A binder for this site on the Thermomonosporaceae sigma 54 modulation protein / S30EA ribosomal protein had to cover a chemically mixed surface. Exposed strands offered nonpolar side chains among polar ones, with arginines on a helix nearby. Burying nonpolar surface is favorable, but a polar group that loses its water needs a new partner.

Target sequence: MSHQQAPLPAIRVTVSKQVAPEDVDRAREVIIRVLAHAPDPVLSVHLTLGVLADPAVPNPAMVSVRVDLNGRPVNAHAAGPVMPHAVALTGERLRNRLEHMSRDRRARRGHHHATAFEEADR

Starting minibinder, 82 residues: SDRPFDEVEELLESGEVEKLAPKVAAAVERLKEAVEAGDRKAIRRGLNLFARIIEAAEKAGYEDEDLDQIIDQALLVLLQLN

Here is the predicted structure of the unmutated complex.
């Protein structure tokens, strides 16, 4: 009937001065949405947003997220021309990594063969 | 010297994304040296290269734990610039 899921921890955010508060709020919402379906308990989330004020840099908006997924670090990063773009890319990449982790539990050591069936590696 | 940045740049130009991780490790050391020296031009060059590395890796679907850590370190340096 009801599920008891641990709520997500508060996201720790580190930002450079040039990141608009609206972009920080949007980044939080994107990450929360992605982590709502994480395959393991989320113990911490650290989100870093920075914009390099150098016109020679074509993708100056950079985002990093670091997630402690039940003791395992999961990272995603993106760079883009503007912060909303980099935030969206980071969310997509984080989701992809979480989905790959869910699928690849049985085998995924870079082999083309199925080298693990259940829990062969101890 | 900027040789570690040069080598990463060459790999980005050739599109050989899978060869980036070991070369980027040397670029991280160079970036740390630039930060310690307060060499703002080298720091900005390094951060631009890391932005390009992120774009190239995402486009190719390439994932690597060492590269992830290096990108996070580069972002922390970015925060110091602004």

The binder began with helices 3 and 4 facing the target. Its Leu47, Ile54, Ile71, Leu75, Leu78 and Leu79 supplied nonpolar packing, while its Glu63, Asp68 and Asp72 paired with target arginines. All structures and binding changes here were computed, not measured. Each trial was compared with the reference, meaning the best design up to that point.

## Trial 1: D72T and L79M

After D72T and L79M, the binder was predicted to bind tighter. On helix 4, Thr72 kept the hydrogen bond to target Ser64 but gave up the salt bridge to Arg66. Met79 covered target Thr14, Val15 and Ser16, as leucine had. Elsewhere, binder Arg44 reached target Asp54, and binder Glu55 engaged target Ala79 and Arg93. Neither mutation could be credited alone, and both entered the reference.

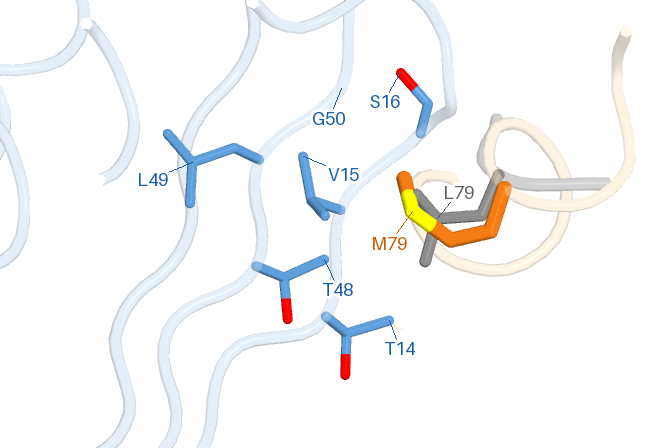
L79M is shown with the old side chain gray, the new one orange, and target residues including Thr14, Val15 and Ser16 blue. Each close-up shows one of several predicted models, with close polar atoms joined by dashes; the text counts only contacts that most of the models share.

## Trial 2: T72D and Q73L

The thing to know about T72D with Q73L is that the pair greatly weakened the predicted interaction. Asp72 kept the bond to target Ser64 and restored the bridge to Arg66, while binder Asp68 lost its packing against target Asn75. Position 73 had no steady contact before or after. An added salt bridge did not guarantee a better design.

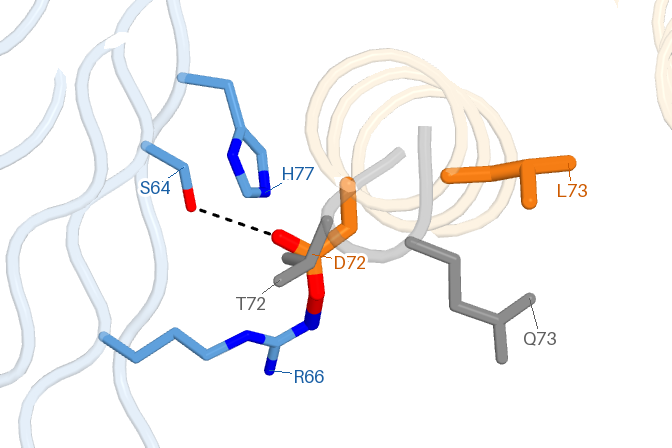
T72D and Q73L are shown with target Ser64, Arg66 and His77.

## Trial 3: I54W

Note that I54W was expected to weaken the complex severely. Isoleucine on helix 3 had rested against target His77 and Ala78. Tryptophan reached Ala79 as well, but binder Glu55 and Glu58 lost their salt bridges to target Arg93, and Glu55 its bond to target Ala79. The bulky ring probably displaced these neighbors.

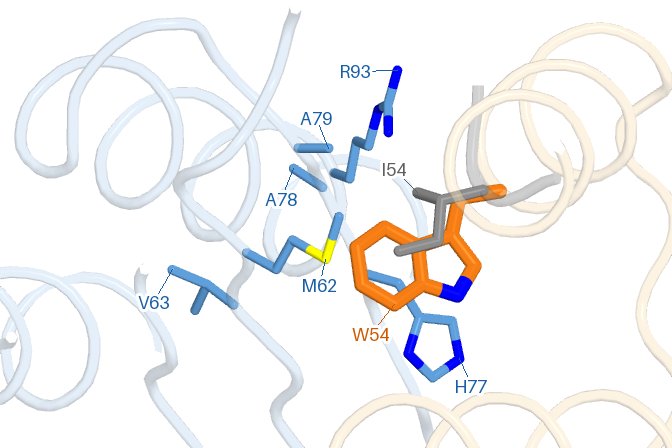
I54W is shown with target His77, Ala78, Ala79 and Arg93.

## Trial 4: R44M

After R44M, modelled binding was looser. Arg44 on helix 3 had lain along target Asp54, Ala56 and Val57, forming a salt bridge with the aspartate. Methionine only grazed target Leu52 and Asp54, suggesting that this loop called for positive charge as well as length.

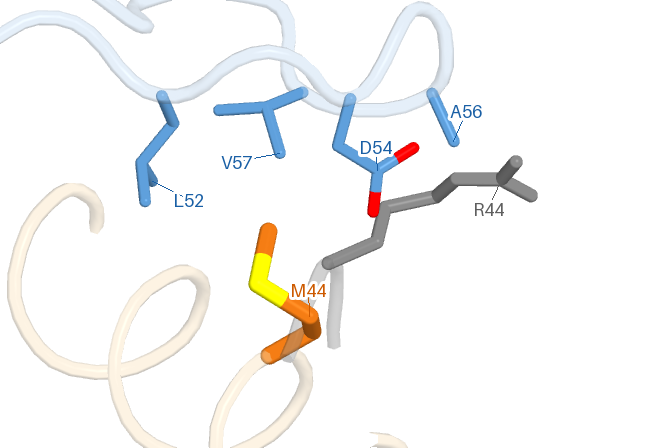
R44M is shown with target Leu52, Asp54, Ala56 and Val57.

## Trial 5: M79H

M79H weakened the predicted interaction. Histidine still met target Thr14 and made a hydrogen bond to the Val15 backbone, but lost methionine's packing against Val15 and Ser16. A flexible nonpolar chain apparently followed this surface better than a polar ring.

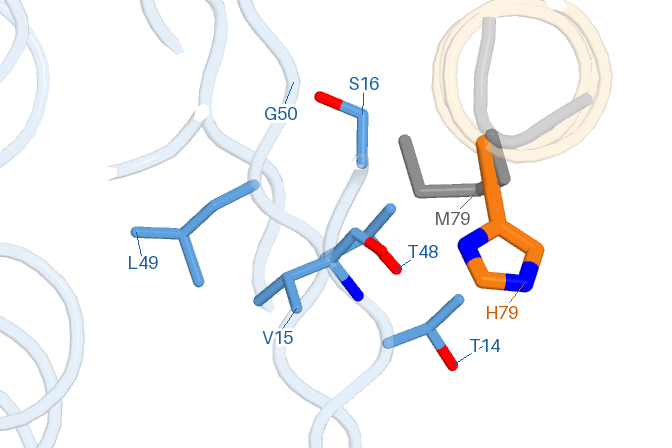
M79H is shown with target Thr14, Val15 and Ser16.

## Trial 6: E55W

E55W was expected to make the complex much weaker. Glu55 on helix 3 had bonded to the backbone of target Ala79 and paired with Arg93, whereas tryptophan lay against target Asn59. Extra packing by binder Ile54 and Leu78 seemingly could not replace the polar links.

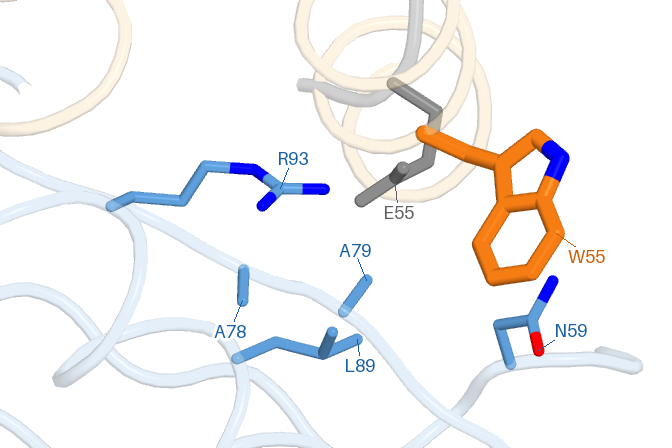
E55W is shown with target Asn59, Ala79 and Arg93.

## Trial 7: R44H and Q69R

After R44H and Q69R, the binder was predicted to bind more loosely. His44 touched target Asp54, but lacked arginine's salt bridge and its reach to Ala56 and Val57. Position 69 on helix 4 made no lasting contact in either form. The resemblance to R44M pointed toward position 44, although the paired mutations left that uncertain.

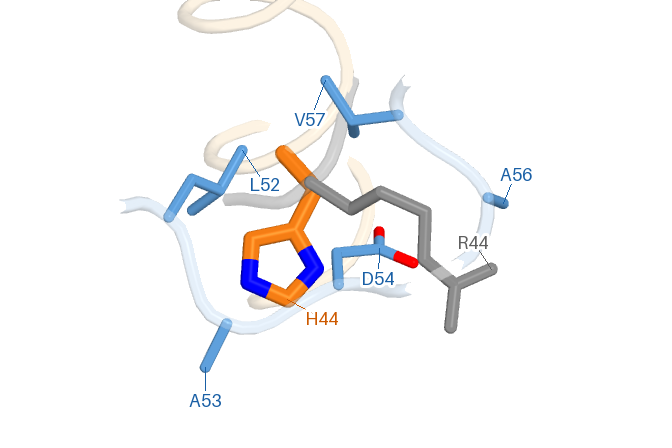
R44H is shown with target Asp54, Ala56 and Val57.

## Trial 8: A74M

The point about A74M is that it weakened the computed interaction. Neither side chain at this helix 4 position steadily touched the target. Binder Phe50 gained packing against target Met62, but the links from binder Glu55 to target Ala79 and binder Glu58 to target Arg93 disappeared. Added bulk may have shifted the helices.

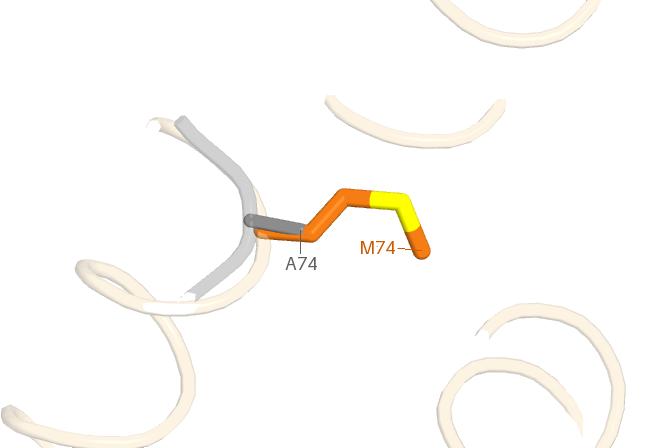
A74M is shown with no target residue near enough to draw.

## Trial 9: N82E

Note that N82E was expected to weaken the complex sharply. The binder's terminal asparagine had brushed target Lys17 and Gln18, while glutamate only skimmed Ala53. Binder Glu55 also lost its bond to the target Ala79 backbone. These modest changes did not fully explain so large a loss.

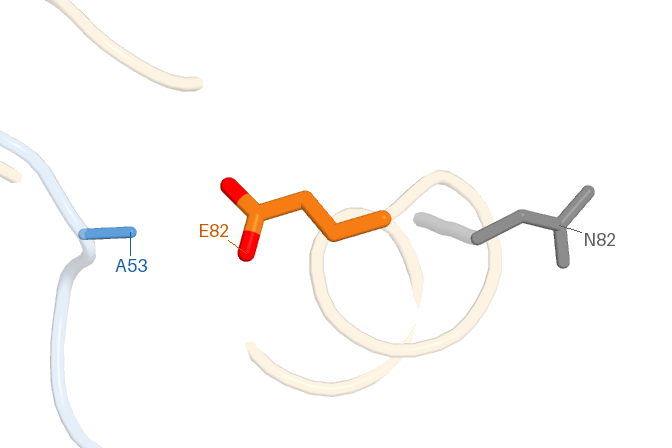
N82E is shown near target Ala53, with the old binder laid onto the new pose.

## Trial 10: I54E

After I54E, predicted binding was far looser, and the binder could not be placed reliably. Isoleucine had covered target His77 and Ala78. Burying a charge there was plausibly costly, though no dependable new contacts were available to check this.

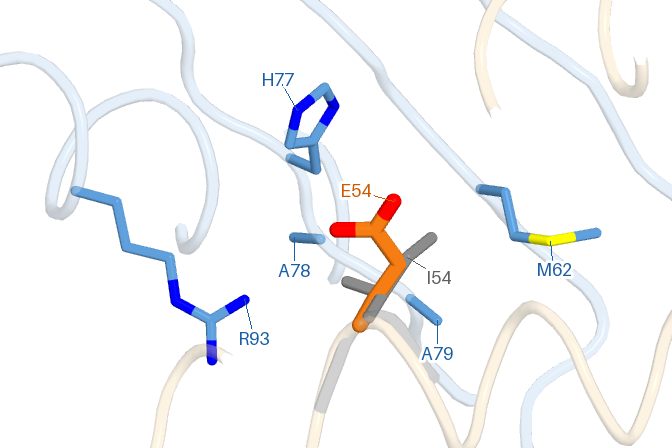
I54E is laid onto the earlier design's pose, near target His77, Ala78 and Ala79.

## Trial 11: R44P and N48Y

R44P with N48Y greatly weakened the predicted interaction and left the binding geometry uncertain. Arg44 had held the target loop around Asp54, while Asn48 had lightly touched target Val57 and Pro58. Proline removed the charge and may have distorted helix 3, but its effect could not be separated from tyrosine's.

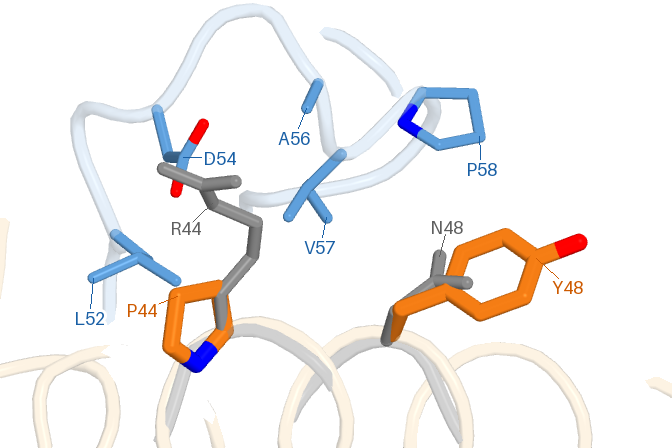
R44P and N48Y are laid onto the earlier design's pose, near target Asp54, Val57 and Pro58.

## Trial 12: I70A

I70A was expected to strengthen the complex greatly, and it joined the reference. Position 70 on helix 4 had no steady target contact either way. Binder Glu58 exchanged its bridge to target Arg93 for a hydrogen bond to the His77 backbone, and binder Thr72 lost its bond to target Ser64. These contacts did not explain the gain; perhaps the smaller residue let the helices settle differently.

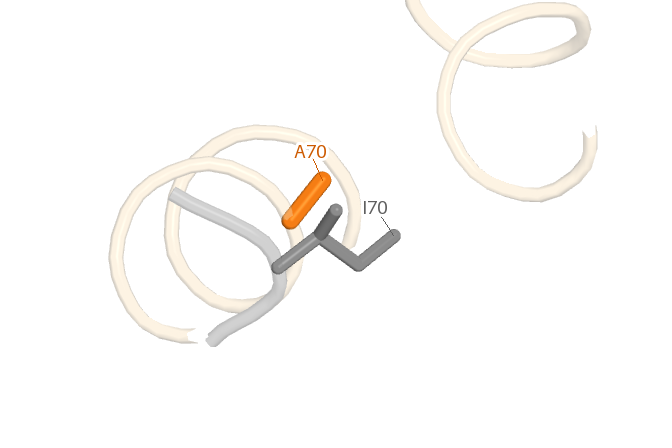
I70A is shown with no target residue within drawing distance.

## Trial 13: K59M

After K59M, the binder was predicted to bind about as before, so the reference stood. Lysine and methionine on helix 3 each merely grazed target Arg93, suggesting that charge mattered little at this peripheral position.

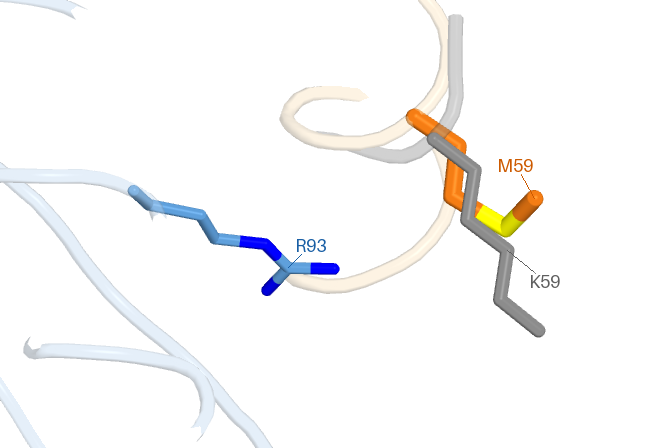
K59M is shown with target Arg93.

## Trial 14: F50H

The thing to know about F50H is that it strengthened the modelled interaction. Phenylalanine on helix 3 had made no steady contact, whereas histidine settled against target Met62. Binder Leu47 reached target Val57 and binder Glu65 engaged target Arg66 and Pro73, although binder Glu55 and Glu58 lost their bonds to the target backbone. The smaller, polar ring may have allowed better seating. It was carried forward.

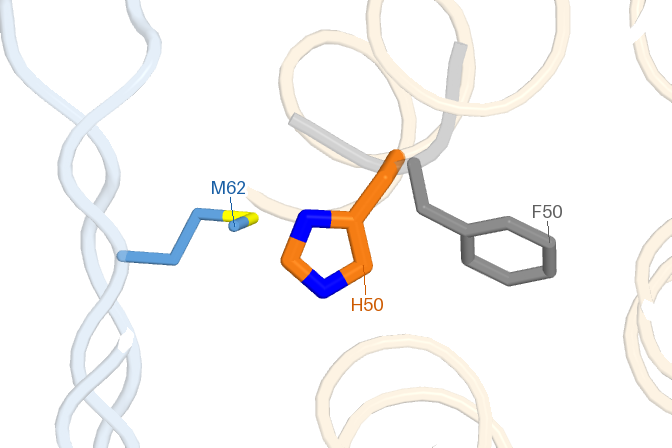
F50H is shown with target Met62.

## Trial 15: E63Q and I71Y

Note that E63Q with I71Y was expected to weaken the complex. In the binder loop, Gln63 still touched target Arg97 but lost the salt bridge. Tyr71 on helix 4 kept isoleucine's contact with target His77, adding Met62 and a bond to the Ala78 backbone, while binder His50 lost its hold on Met62. Either the missing charge or crowding by tyrosine could have been responsible.

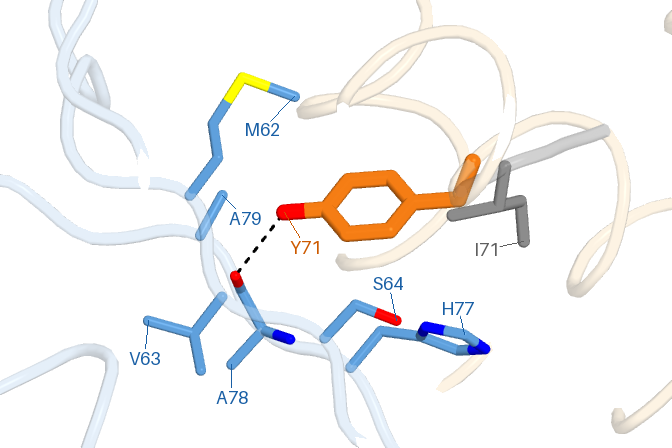
I71Y is shown with target Met62, His77 and Ala78.

## Trial 16: D68T

After D68T, computed binding was much looser. Asp68 on helix 4 had hydrogen-bonded to target Asn75 and His77, whereas threonine only rested against them. Binder Glu65 also lost target Arg66 and Pro73. The branched side chain probably could not place its oxygen where these bonds required it.

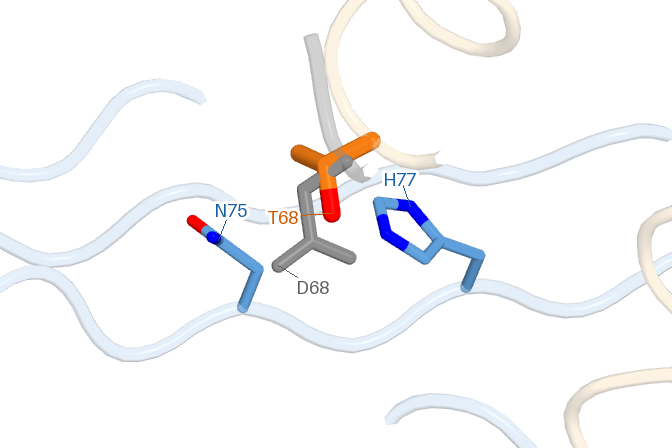
D68T is shown with target Asn75 and His77.

## Trial 17: A27L and L47A

Together, A27L and L47A strengthened the predicted interaction, and both entered the reference. Position 27 on helix 2 stayed outside the interface. Ala47 on helix 3 kept target Val57 but gave up Leu52 and Met62. Binder Thr72 and Leu75 gained packing against target Ser64, while binder Met79 lost target Leu49 and Gly50. Helix 4 may have seated better, but neither mutation was tested alone.

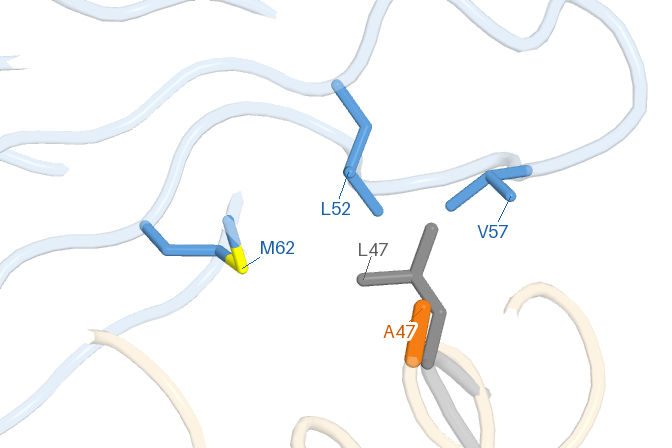
L47A is shown with target Leu52, Val57 and Met62.

## Trial 18: E55D and L75W

E55D with L75W was expected to weaken the complex greatly. Asp55 preserved the bridge to target Arg93. Leu75 had spanned target Thr48, Met62, Val63 and Ser64, but tryptophan met only Gly50 and Met62, and binder Ile54, Glu58 and Thr72 also lost contacts. The ring plausibly wedged the surfaces apart, though the shorter acid may have contributed.

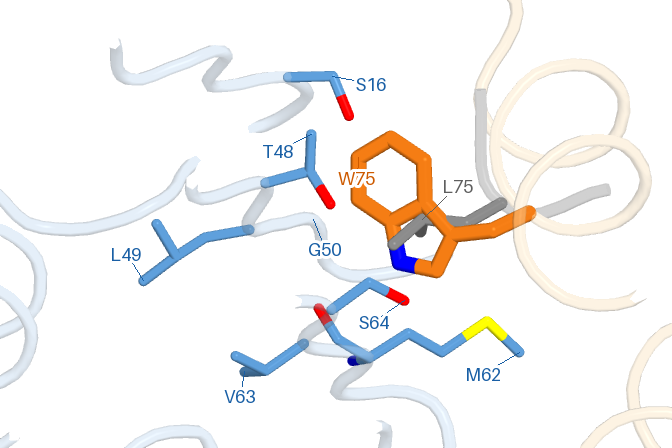
L75W is shown with target Thr48, Gly50, Met62 and Ser64.

## Trial 19: D68N

After D68N, predicted binding was about the same, and the reference kept aspartate. Both side chains lay against target Asn75 and hydrogen-bonded to His77. Read alongside D68T, this suggested that shape and hydrogen bonding mattered more here than charge.

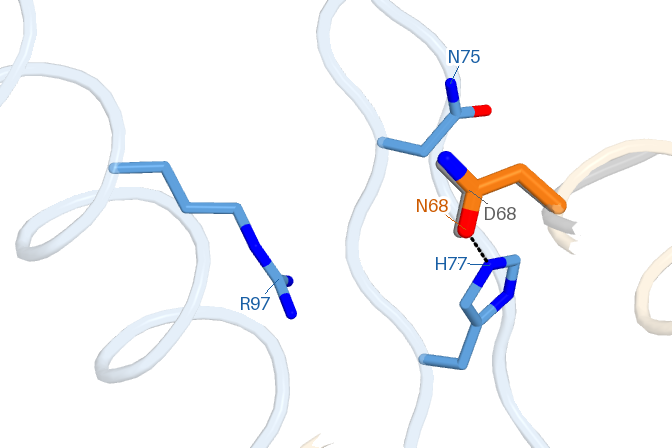
D68N is shown with target Asn75, His77 and Arg97.

## The resulting design

The best design came from trial 17 and carried A27L, L47A, F50H, I70A, D72T and L79M. It was predicted to bind far better than the start, with a confidently modelled interface.

Final sequence: SDRPFDEVEELLESGEVEKLAPKVAALVERLKEAVEAGDRKAIRRGANLHARIIEAAEKAGYEDEDLDQAITQALLVLMQLN

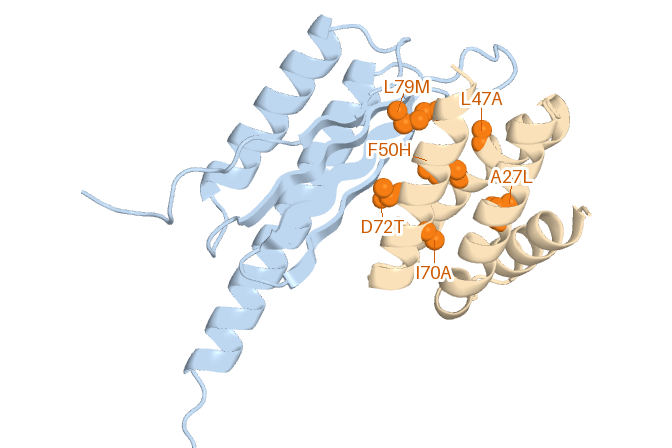
The final complex is shown with the target pale blue, the binder pale orange, and side chains that differ from the start as orange spheres.

The predictions favored a binder with moderately sized nonpolar side chains against the target strands: Ile54 and Ile71 at target His77, Leu75 across target Thr48 and Met62 to Ser64, and Met79 along target Thr14 to Ser16. Binder His50 suited target Met62, and Thr72 sat against target Ser64. Alanine was favored at binder positions 70 and 74, and at 47 when accompanied by Leu27.

Around this center, the predictions favored matched polar partners: binder Arg44 for target Asp54, binder Glu55, Glu58 and Glu63 for target Arg93 and Arg97, and binder Glu65 for target Arg66. Binder position 68 needed a hydrogen bond to target His77, from aspartate or asparagine. The changes to avoid were bulk or charge at binder position 54, loss of arginine at 44, tryptophan at 55, threonine at 68, methionine at 74, histidine at 79 and glutamate at 82. Large aromatics at 71 and 75 were also suspect, though each was tried only alongside another mutation.